Student: The target is a bacterial carrier domain-containing protein.

Target sequence: MIPGDQQILEQVQKIIAEVLRIPQDQVTPDSQLGEDLGGESLDFVDLQFGLETDYGVEFYQGGTLDKLAEVLAPQKLEENELLSSLGAAILQARMPEVDPARLQQGQPAAGIESFYTPRTWVRVIKEILSARPRACPKCGSDQLKVVRPSVLLCQACRNEVNCPTGEECLEAWAKNIAGALQGSHKT

Starting binder: SEEAAQNRLDEALPYIKASETEEELDAGEETLIELSYIARHNGYDHLLPDVMKVKDILKEKRAEVRAQ

Computed backbone of the complex, before any changes:
Amino acid sequence: MIPGDQQILEQVQKIIAEVLRIPQDQVTPDSQLGEDLGGESLDFVDLQFGLETDYGVEFYQGGTLDKLAEVLAPQKLEENELLSSLGAAILQARMPEVDPARLQQGQPAAGIESFYTPRTWVRVIKEILSARPRACPKCGSDQLKVVRPSVLLCQACRNEVNCPTGEECLEAWAKNIAGALQGSHKT
Amino acid sequence: SEEAAQNRLDEALPYIKASETEEELDAGEETLIELSYIARHNGYDHLLPDVMKVKDILKEKRAEVRAQ
């Protein structure tokens, strides 16, 4: 029951256009929210609220780099407000839609969310939806309905199913990638 | 609490209306972001629409400041 990439992309473009009050045809799949469209921090929050409502998901609160740093503590992802070598590597792995020239060691660590594109949201939404059970774990029914963010109700047996949040998906991703990156980094 | 969050919003509104600089508006925006998260995570159904109304006022004010 996961929508296709094109369906999610069109909905993301629609919500961005509504929040920014611009024509939808100005929002390309690769338009960066802040850098290309002039979106501000509250616009980022508002459009994520809209997407959370549409898909019944929860995104994580705060900035991507800050959340990754929390998961990977005590490893440091920035030094003096600039990306560390590890921070650059992790962000490049987390955000393939962003020009890697912007995500290099020594680049500014702030404002990463201004580089989010519609493709970024498609990937994150699919990550969260893909983590959901496809059938009720109690009775096997595939008739699951969102009743609140990250919670499905089985329509056959009324079992409530807690689903991974975006924060939990990010944490799981970060722990897996940290092992791979530590193996490739020199002291 | 919802009452405490509503009081913060009620105080932010005149601050935003009186703002004359980008820095003042950025401070107001940060408050609205915090209140948006609080309202959503706690199910404060009456607070969130009020936060969005104040956001509209902030965006209008920022446009005015930038036009100076």

All structures and binding changes here come from computer prediction, not measurement.

The first round puts valine in place of the binder's Ile57, in helix 3, which has no steady target contact. How should it rank against the starting design?

Tutor: Above it in predicted binding, so it becomes the parent, the design that new changes build on. Val57 makes no steady contact either, but the binder's Glu29 gains a hydrogen bond to the backbone of target Ser41. The benefit is probably indirect.

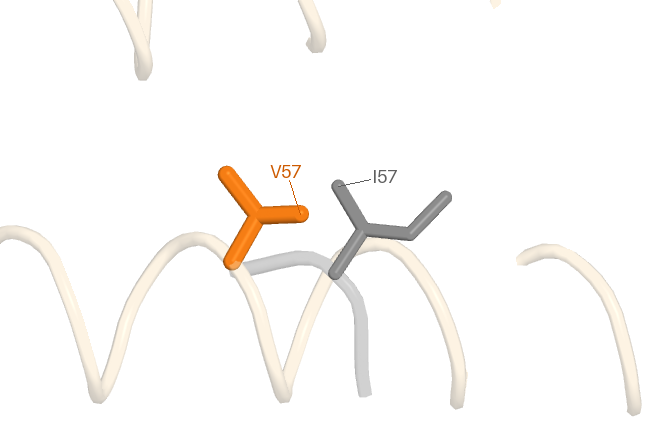
Valine in place of Ile57, with the old side chain gray and the new orange; target residues, blue in close-ups, are too distant to appear. Each close-up shows one of several predicted models, with close polar atoms joined by dashes; the text goes by what most predictions agree on, which may be fewer bonds.

Student: Glu29, in helix 2, lies against target Ser41 and Leu42 and hydrogen-bonds to both backbones, near the like-charged Glu40. What does aspartate in its place do to affinity?

Tutor: It lowers predicted affinity sharply, leaving no reliable binding arrangement. The charge is unchanged, so side-chain length or shape may matter.

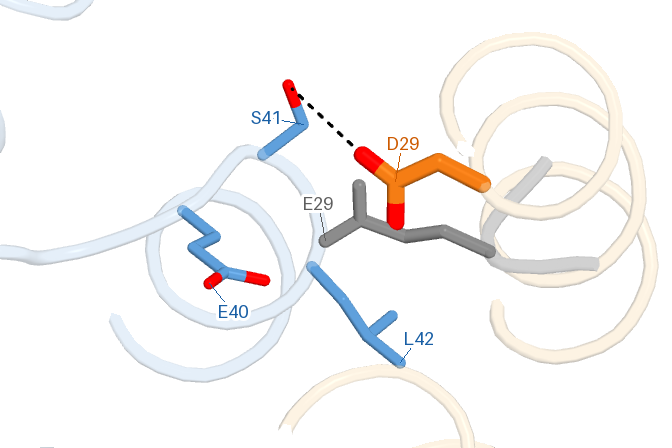
Aspartate in place of Glu29, beside target Glu40, Ser41 and Leu42.

Student: The binder's Arg40, in helix 2, rests on target Phe49. Does alanine in its place do anything to binding?

Tutor: Yes, predicted binding weakens greatly, and the binder's placement becomes uncertain. A methyl group probably cannot cover the aromatic ring as arginine does.

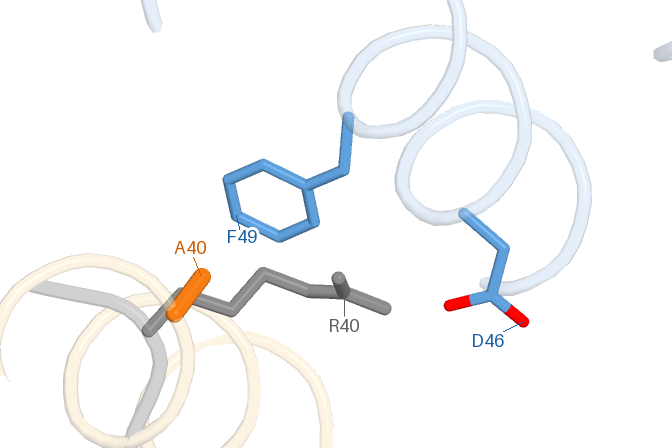
Alanine in place of Arg40, with target Asp46 and Phe49.

Student: Ile33, in helix 2, sits against target Ser41, Leu42 and Val45. Is binding better or worse with aspartate in its place?

Tutor: Far worse in the prediction, with no convincing complex. A charge is likely costly against this largely nonpolar patch.

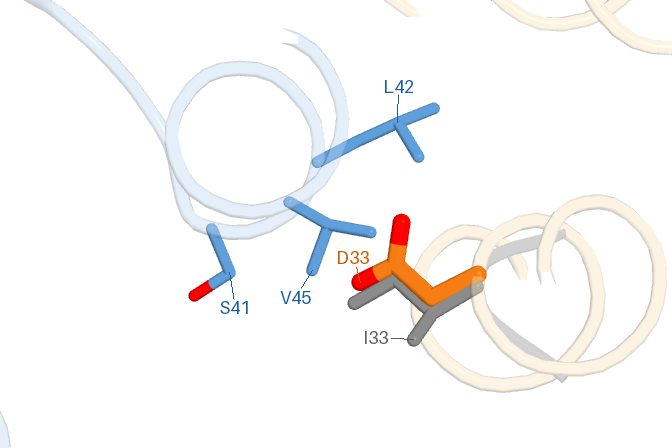
Aspartate in place of Ile33, overlaid on the parent's pose by target Ser41, Leu42 and Val45.

Student: In helix 3, Lys55 touches target Leu42 and forms salt bridges with Asp43 and Asp46, while Lys59 pairs with Asp43. What do tyrosine in place of Lys55 and glycine in place of Lys59 do to the complex?

Tutor: They are predicted to weaken it greatly, and no dependable pose emerges. Two positive charges facing aspartates disappear, and glycine can loosen a helix, but the effects cannot be separated.

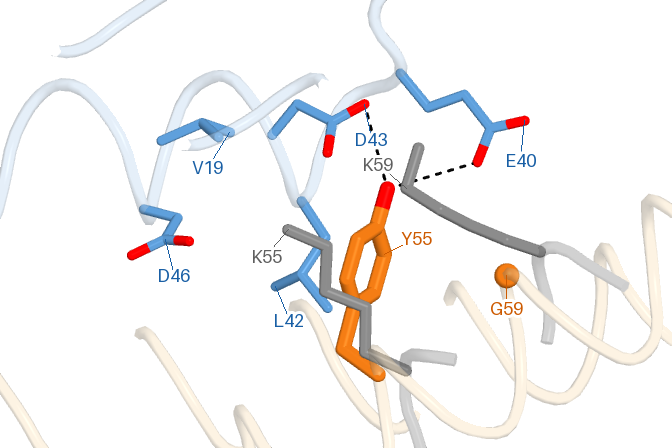
Tyrosine in place of Lys55 and glycine in place of Lys59, near target Leu42, Asp43 and Asp46.

Student: How does histidine in place of Glu29, at the target's Ser41 and Leu42 backbone, rank against the parent?

Tutor: Far below it in predicted binding, with the docking left uncertain. The ring may fit this spot less well than glutamate's flexible chain.

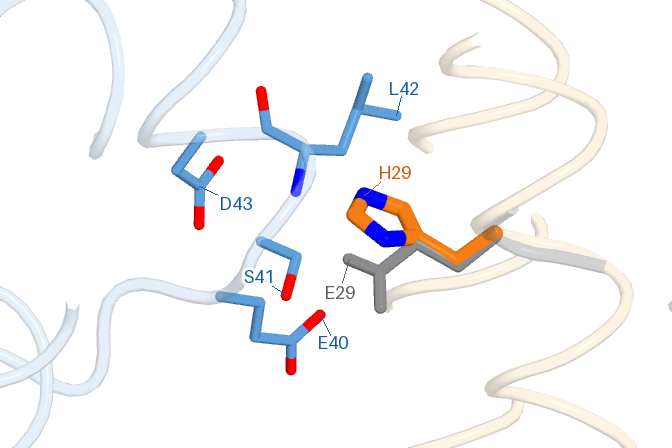
Histidine in place of Glu29, overlaid on the parent's pose near target Glu40, Ser41 and Leu42.

Student: Leu32, in helix 2, touches target Leu42. What happens to affinity with glutamate in its place, plus arginine in place of Lys59, the partner of target Asp43?

Tutor: Predicted affinity drops steeply, and no arrangement is trustworthy. Arginine keeps the positive charge, so glutamate against leucine is the likelier culprit, though neither change is tested alone.

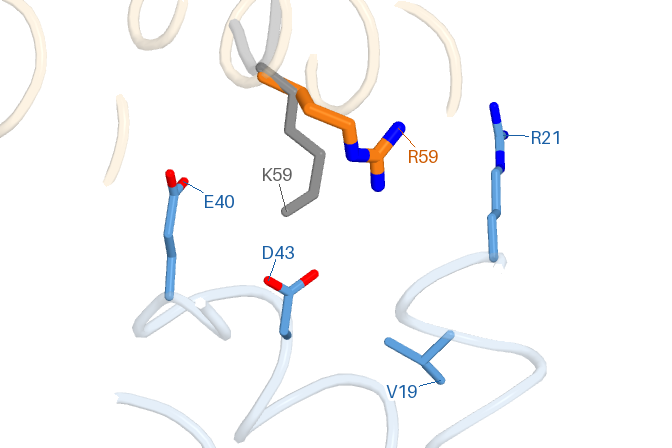
Arginine in place of Lys59, overlaid on the parent's pose near target Arg21, Glu40 and Asp43.

Student: Tyr37, in helix 2, lies against target Val45, Phe49 and Gln61. Does arginine in its place affect binding?

Tutor: Yes, it weakens predicted binding and leaves the pose in doubt. A broad aromatic ring probably suits that mostly nonpolar surface better.

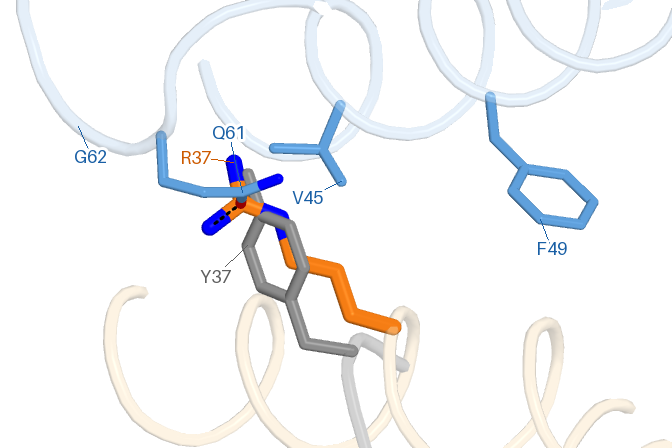
Arginine in place of Tyr37, with target Val45, Phe49 and Gln61.

Student: Leu58, in helix 3, only grazes target Glu40. Is binding better or worse with glutamine in its place?

Tutor: Much worse, as modelled, with no reliable placement. So faint a contact doesn't explain that; perhaps leucine supports the binder's own fold.

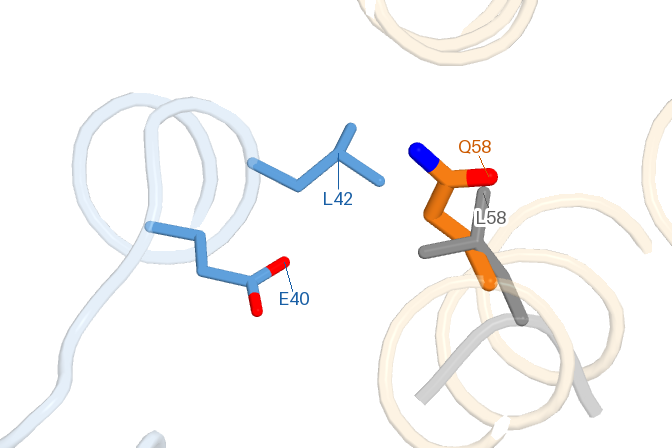
Glutamine in place of Leu58, near target Glu40 and Leu42.

Student: What does lysine in place of Glu29, with its bonds to the target backbone, do to the complex's strength?

Tutor: Nothing notable in the prediction, so the parent stays. Lys29 touches target Leu42 but lacks the hydrogen bonds. The binder's Ile33 loses Ser41 and Val45, while its Leu48 gains Phe49, which may compensate.

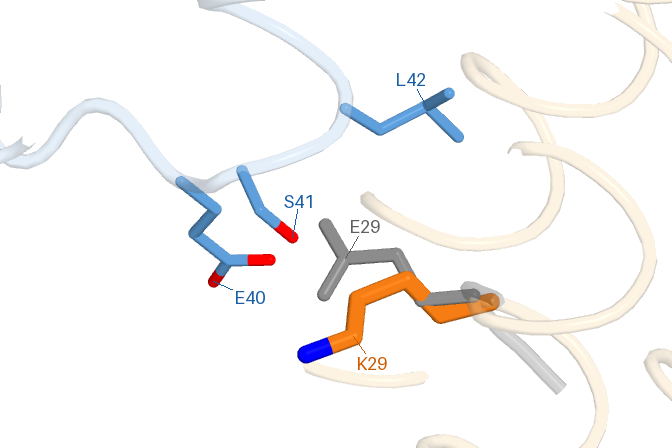
Lysine in place of Glu29, beside target Glu40, Ser41 and Leu42.

Student: And how does threonine in place of that same Glu29 rank?

Tutor: Below the parent in predicted binding. Thr29 only brushes target Ser41 and Leu42, probably being too short to sit against them.

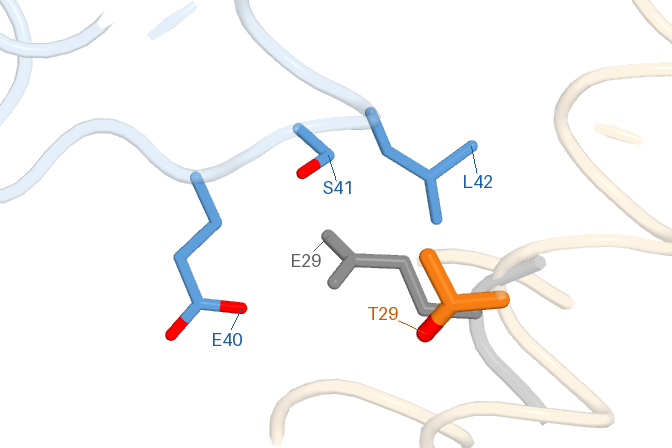
Threonine in place of Glu29, beside target Glu40, Ser41 and Leu42.

Student: The binder's His41, in helix 2, hardly touches target Gln61. What does asparagine in its place do to affinity?

Tutor: It raises predicted affinity substantially, giving a new parent. Asn41 also just skims Gln61. The binder's Leu48 gains contact with target Phe49, and its Arg66 loses a salt bridge to Glu40. A subtle reseating is possible, but the contacts don't explain so large a gain.

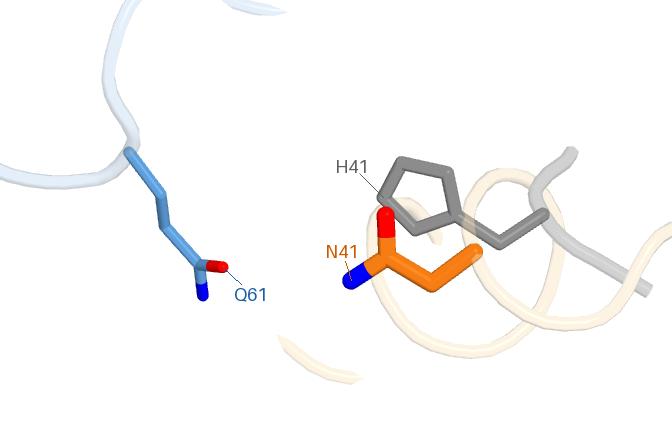
Asparagine in place of His41, near target Gln61.

Student: The binder's Pro14, in helix 1, and Pro49, in helix 3, have no steady target contact. Does alanine in place of both do anything?

Tutor: Yes, it strengthens predicted binding, and both changes join the parent. Neither alanine makes steady contact. Alanine favors helices and proline disrupts them, so the fold may be steadier, though neither change can be credited alone.

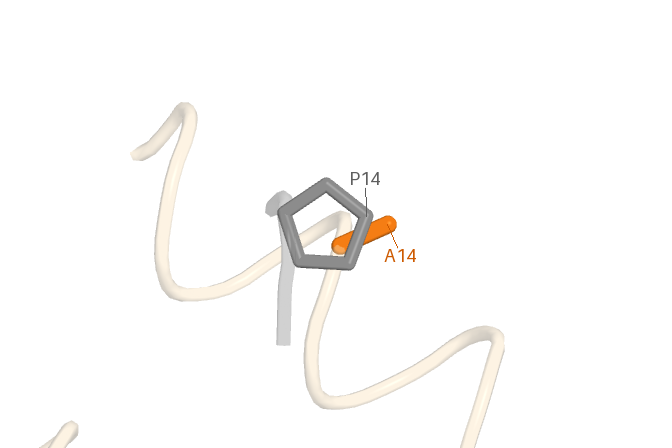
Alanine in place of Pro14, with no target residue close enough to draw.

Student: Is binding better or worse with glutamate in place of Ile33, which rests on target Ser41, Leu42 and Val45?

Tutor: Worse, by prediction. Glu33 touches Ser41 and Leu42 and hydrogen-bonds to Ser41, as Glu29 now does. But it loses Val45, and the binder's Met52 loses Leu42. As with aspartate, charge seems a poor substitute for nonpolar packing.

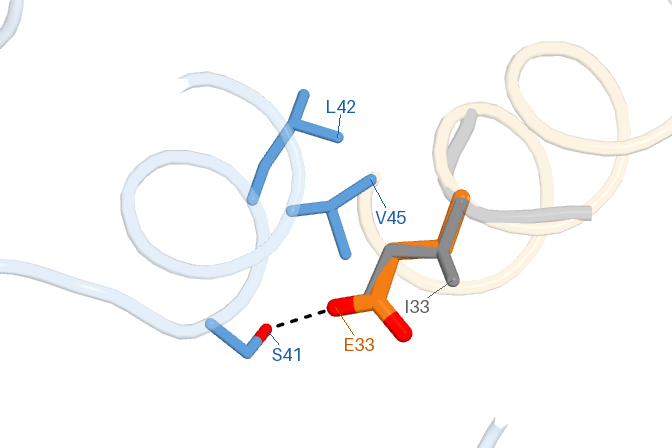
Glutamate in place of Ile33, with target Ser41, Leu42 and Val45.

Student: Met52, in helix 3, lies against target Leu42 and Asp46. What does glutamine in its place do to the complex?

Tutor: Its predicted strength hardly changes, and the parent stays. Gln52 hydrogen-bonds to Asp46, while the binder's Lys59 and Arg66 gain salt bridges to Glu40. These may offset the lost packing.

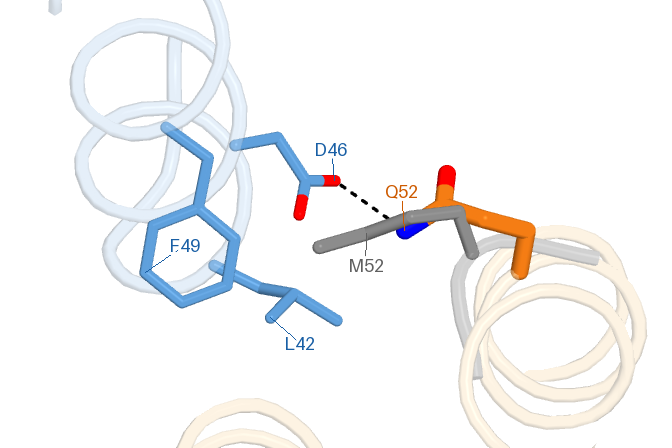
Glutamine in place of Met52, with target Leu42, Asp46 and Phe49.

Student: Glu29 and Leu32 both touch target Leu42. How does histidine in place of Glu29, with alanine in place of Leu32, rank?

Tutor: Below the parent in predicted binding. His29 touches target Glu40 and Ser41 and keeps the bond to Leu42's backbone, but Ala32 scarcely reaches Leu42. The binder's Ile33 loses Leu42 and Val45, though Met52 gains Phe49. Thinner nonpolar packing may be responsible, with either change contributing.

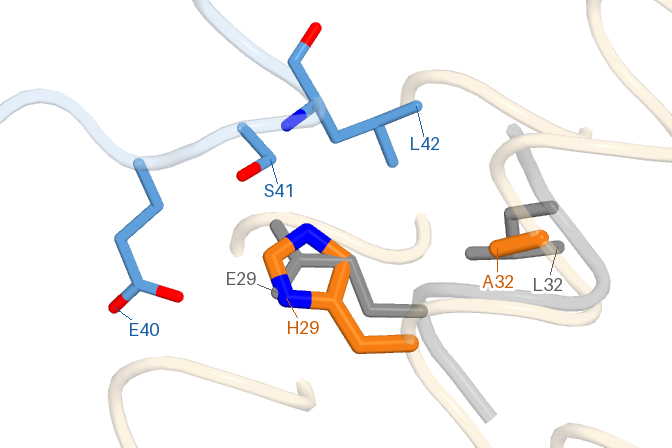
Histidine in place of Glu29 and alanine in place of Leu32, by target Glu40, Ser41 and Leu42.

Student: In this parent, Glu29 still bonds to the backbone of target Ser41 and Leu42. What does lysine in its place do to affinity now?

Tutor: It lowers predicted affinity sharply. Lys29 merely grazes target Glu40, Ser41 and Leu42, and the binder's Ile33 loses Val45. The same change was neutral earlier, so its effect seems to depend on the parent; this one already has Leu48 against Phe49, leaving no such compensation to gain.

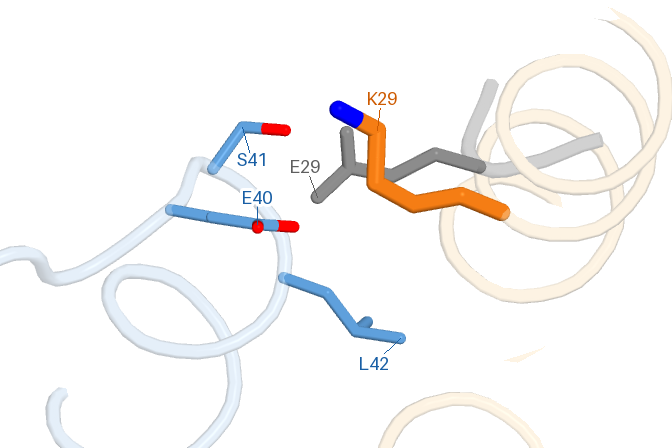
Lysine in place of Glu29 in the updated parent, beside target Glu40, Ser41 and Leu42.

Student: The binder's Arg40 rests on target Phe49 and now pairs with Glu52, while Asp56, in helix 3, pairs with target Arg21. Does leucine in place of both affect binding?

Tutor: Yes, predicted binding weakens greatly. The leucines still touch Phe49 and Arg21, but both salt bridges go, and the binder's Tyr37 loses Phe49. New hydrogen bonds to target Gln61 and Gly62 and a salt bridge to Glu40 apparently cannot compensate. Either change could dominate.

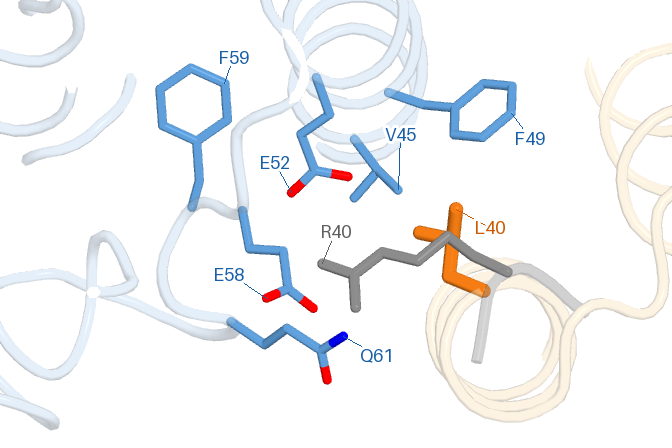
Leucine in place of Arg40, near target Val45, Phe49 and Glu52.

Student: Which design comes out best overall?

Tutor: The one carrying Ala14, Asn41, Ala49 and Val57. Its predicted binding is far better than the starting design's, and its interface is confidently modelled.

Final binder: SEEAAQNRLDEALAYIKASETEEELDAGEETLIELSYIARNNGYDHLLADVMKVKDVLKEKRAEVRAQ

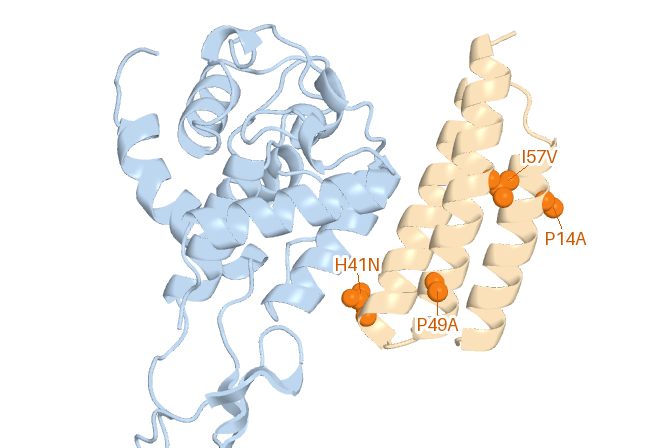
The final complex, with the target pale blue, the binder pale orange and the changed side chains as orange spheres.

Student: So what does this target want from a binder?

Tutor: The predictions favor nonpolar cover for the target's Leu42, Val45 and Phe49, supplied by the binder's Leu32, Ile33 and aromatic Tyr37, with help from Ser36 and Leu48. Binder position 52 accepts methionine or glutamine.

Around that patch they favor complementary charges: binder Arg40 across target Phe49 to Glu52, Lys55 and Lys59 toward the target's Asp43 and Asp46, and Asp56 toward Arg21, although the last three positions change only in paired rounds. Binder Arg62 also pairs with target Glu40. At binder position 29, nothing tried beats glutamate bonding to the backbone of Ser41 and Leu42.

They disfavor charges at binder positions 33 and 37, shortening Glu29 or Arg40, and making Leu58 polar. Every predicted gain comes from positions with little or no target contact, which suggests keeping the binding face and refining the helices that support it.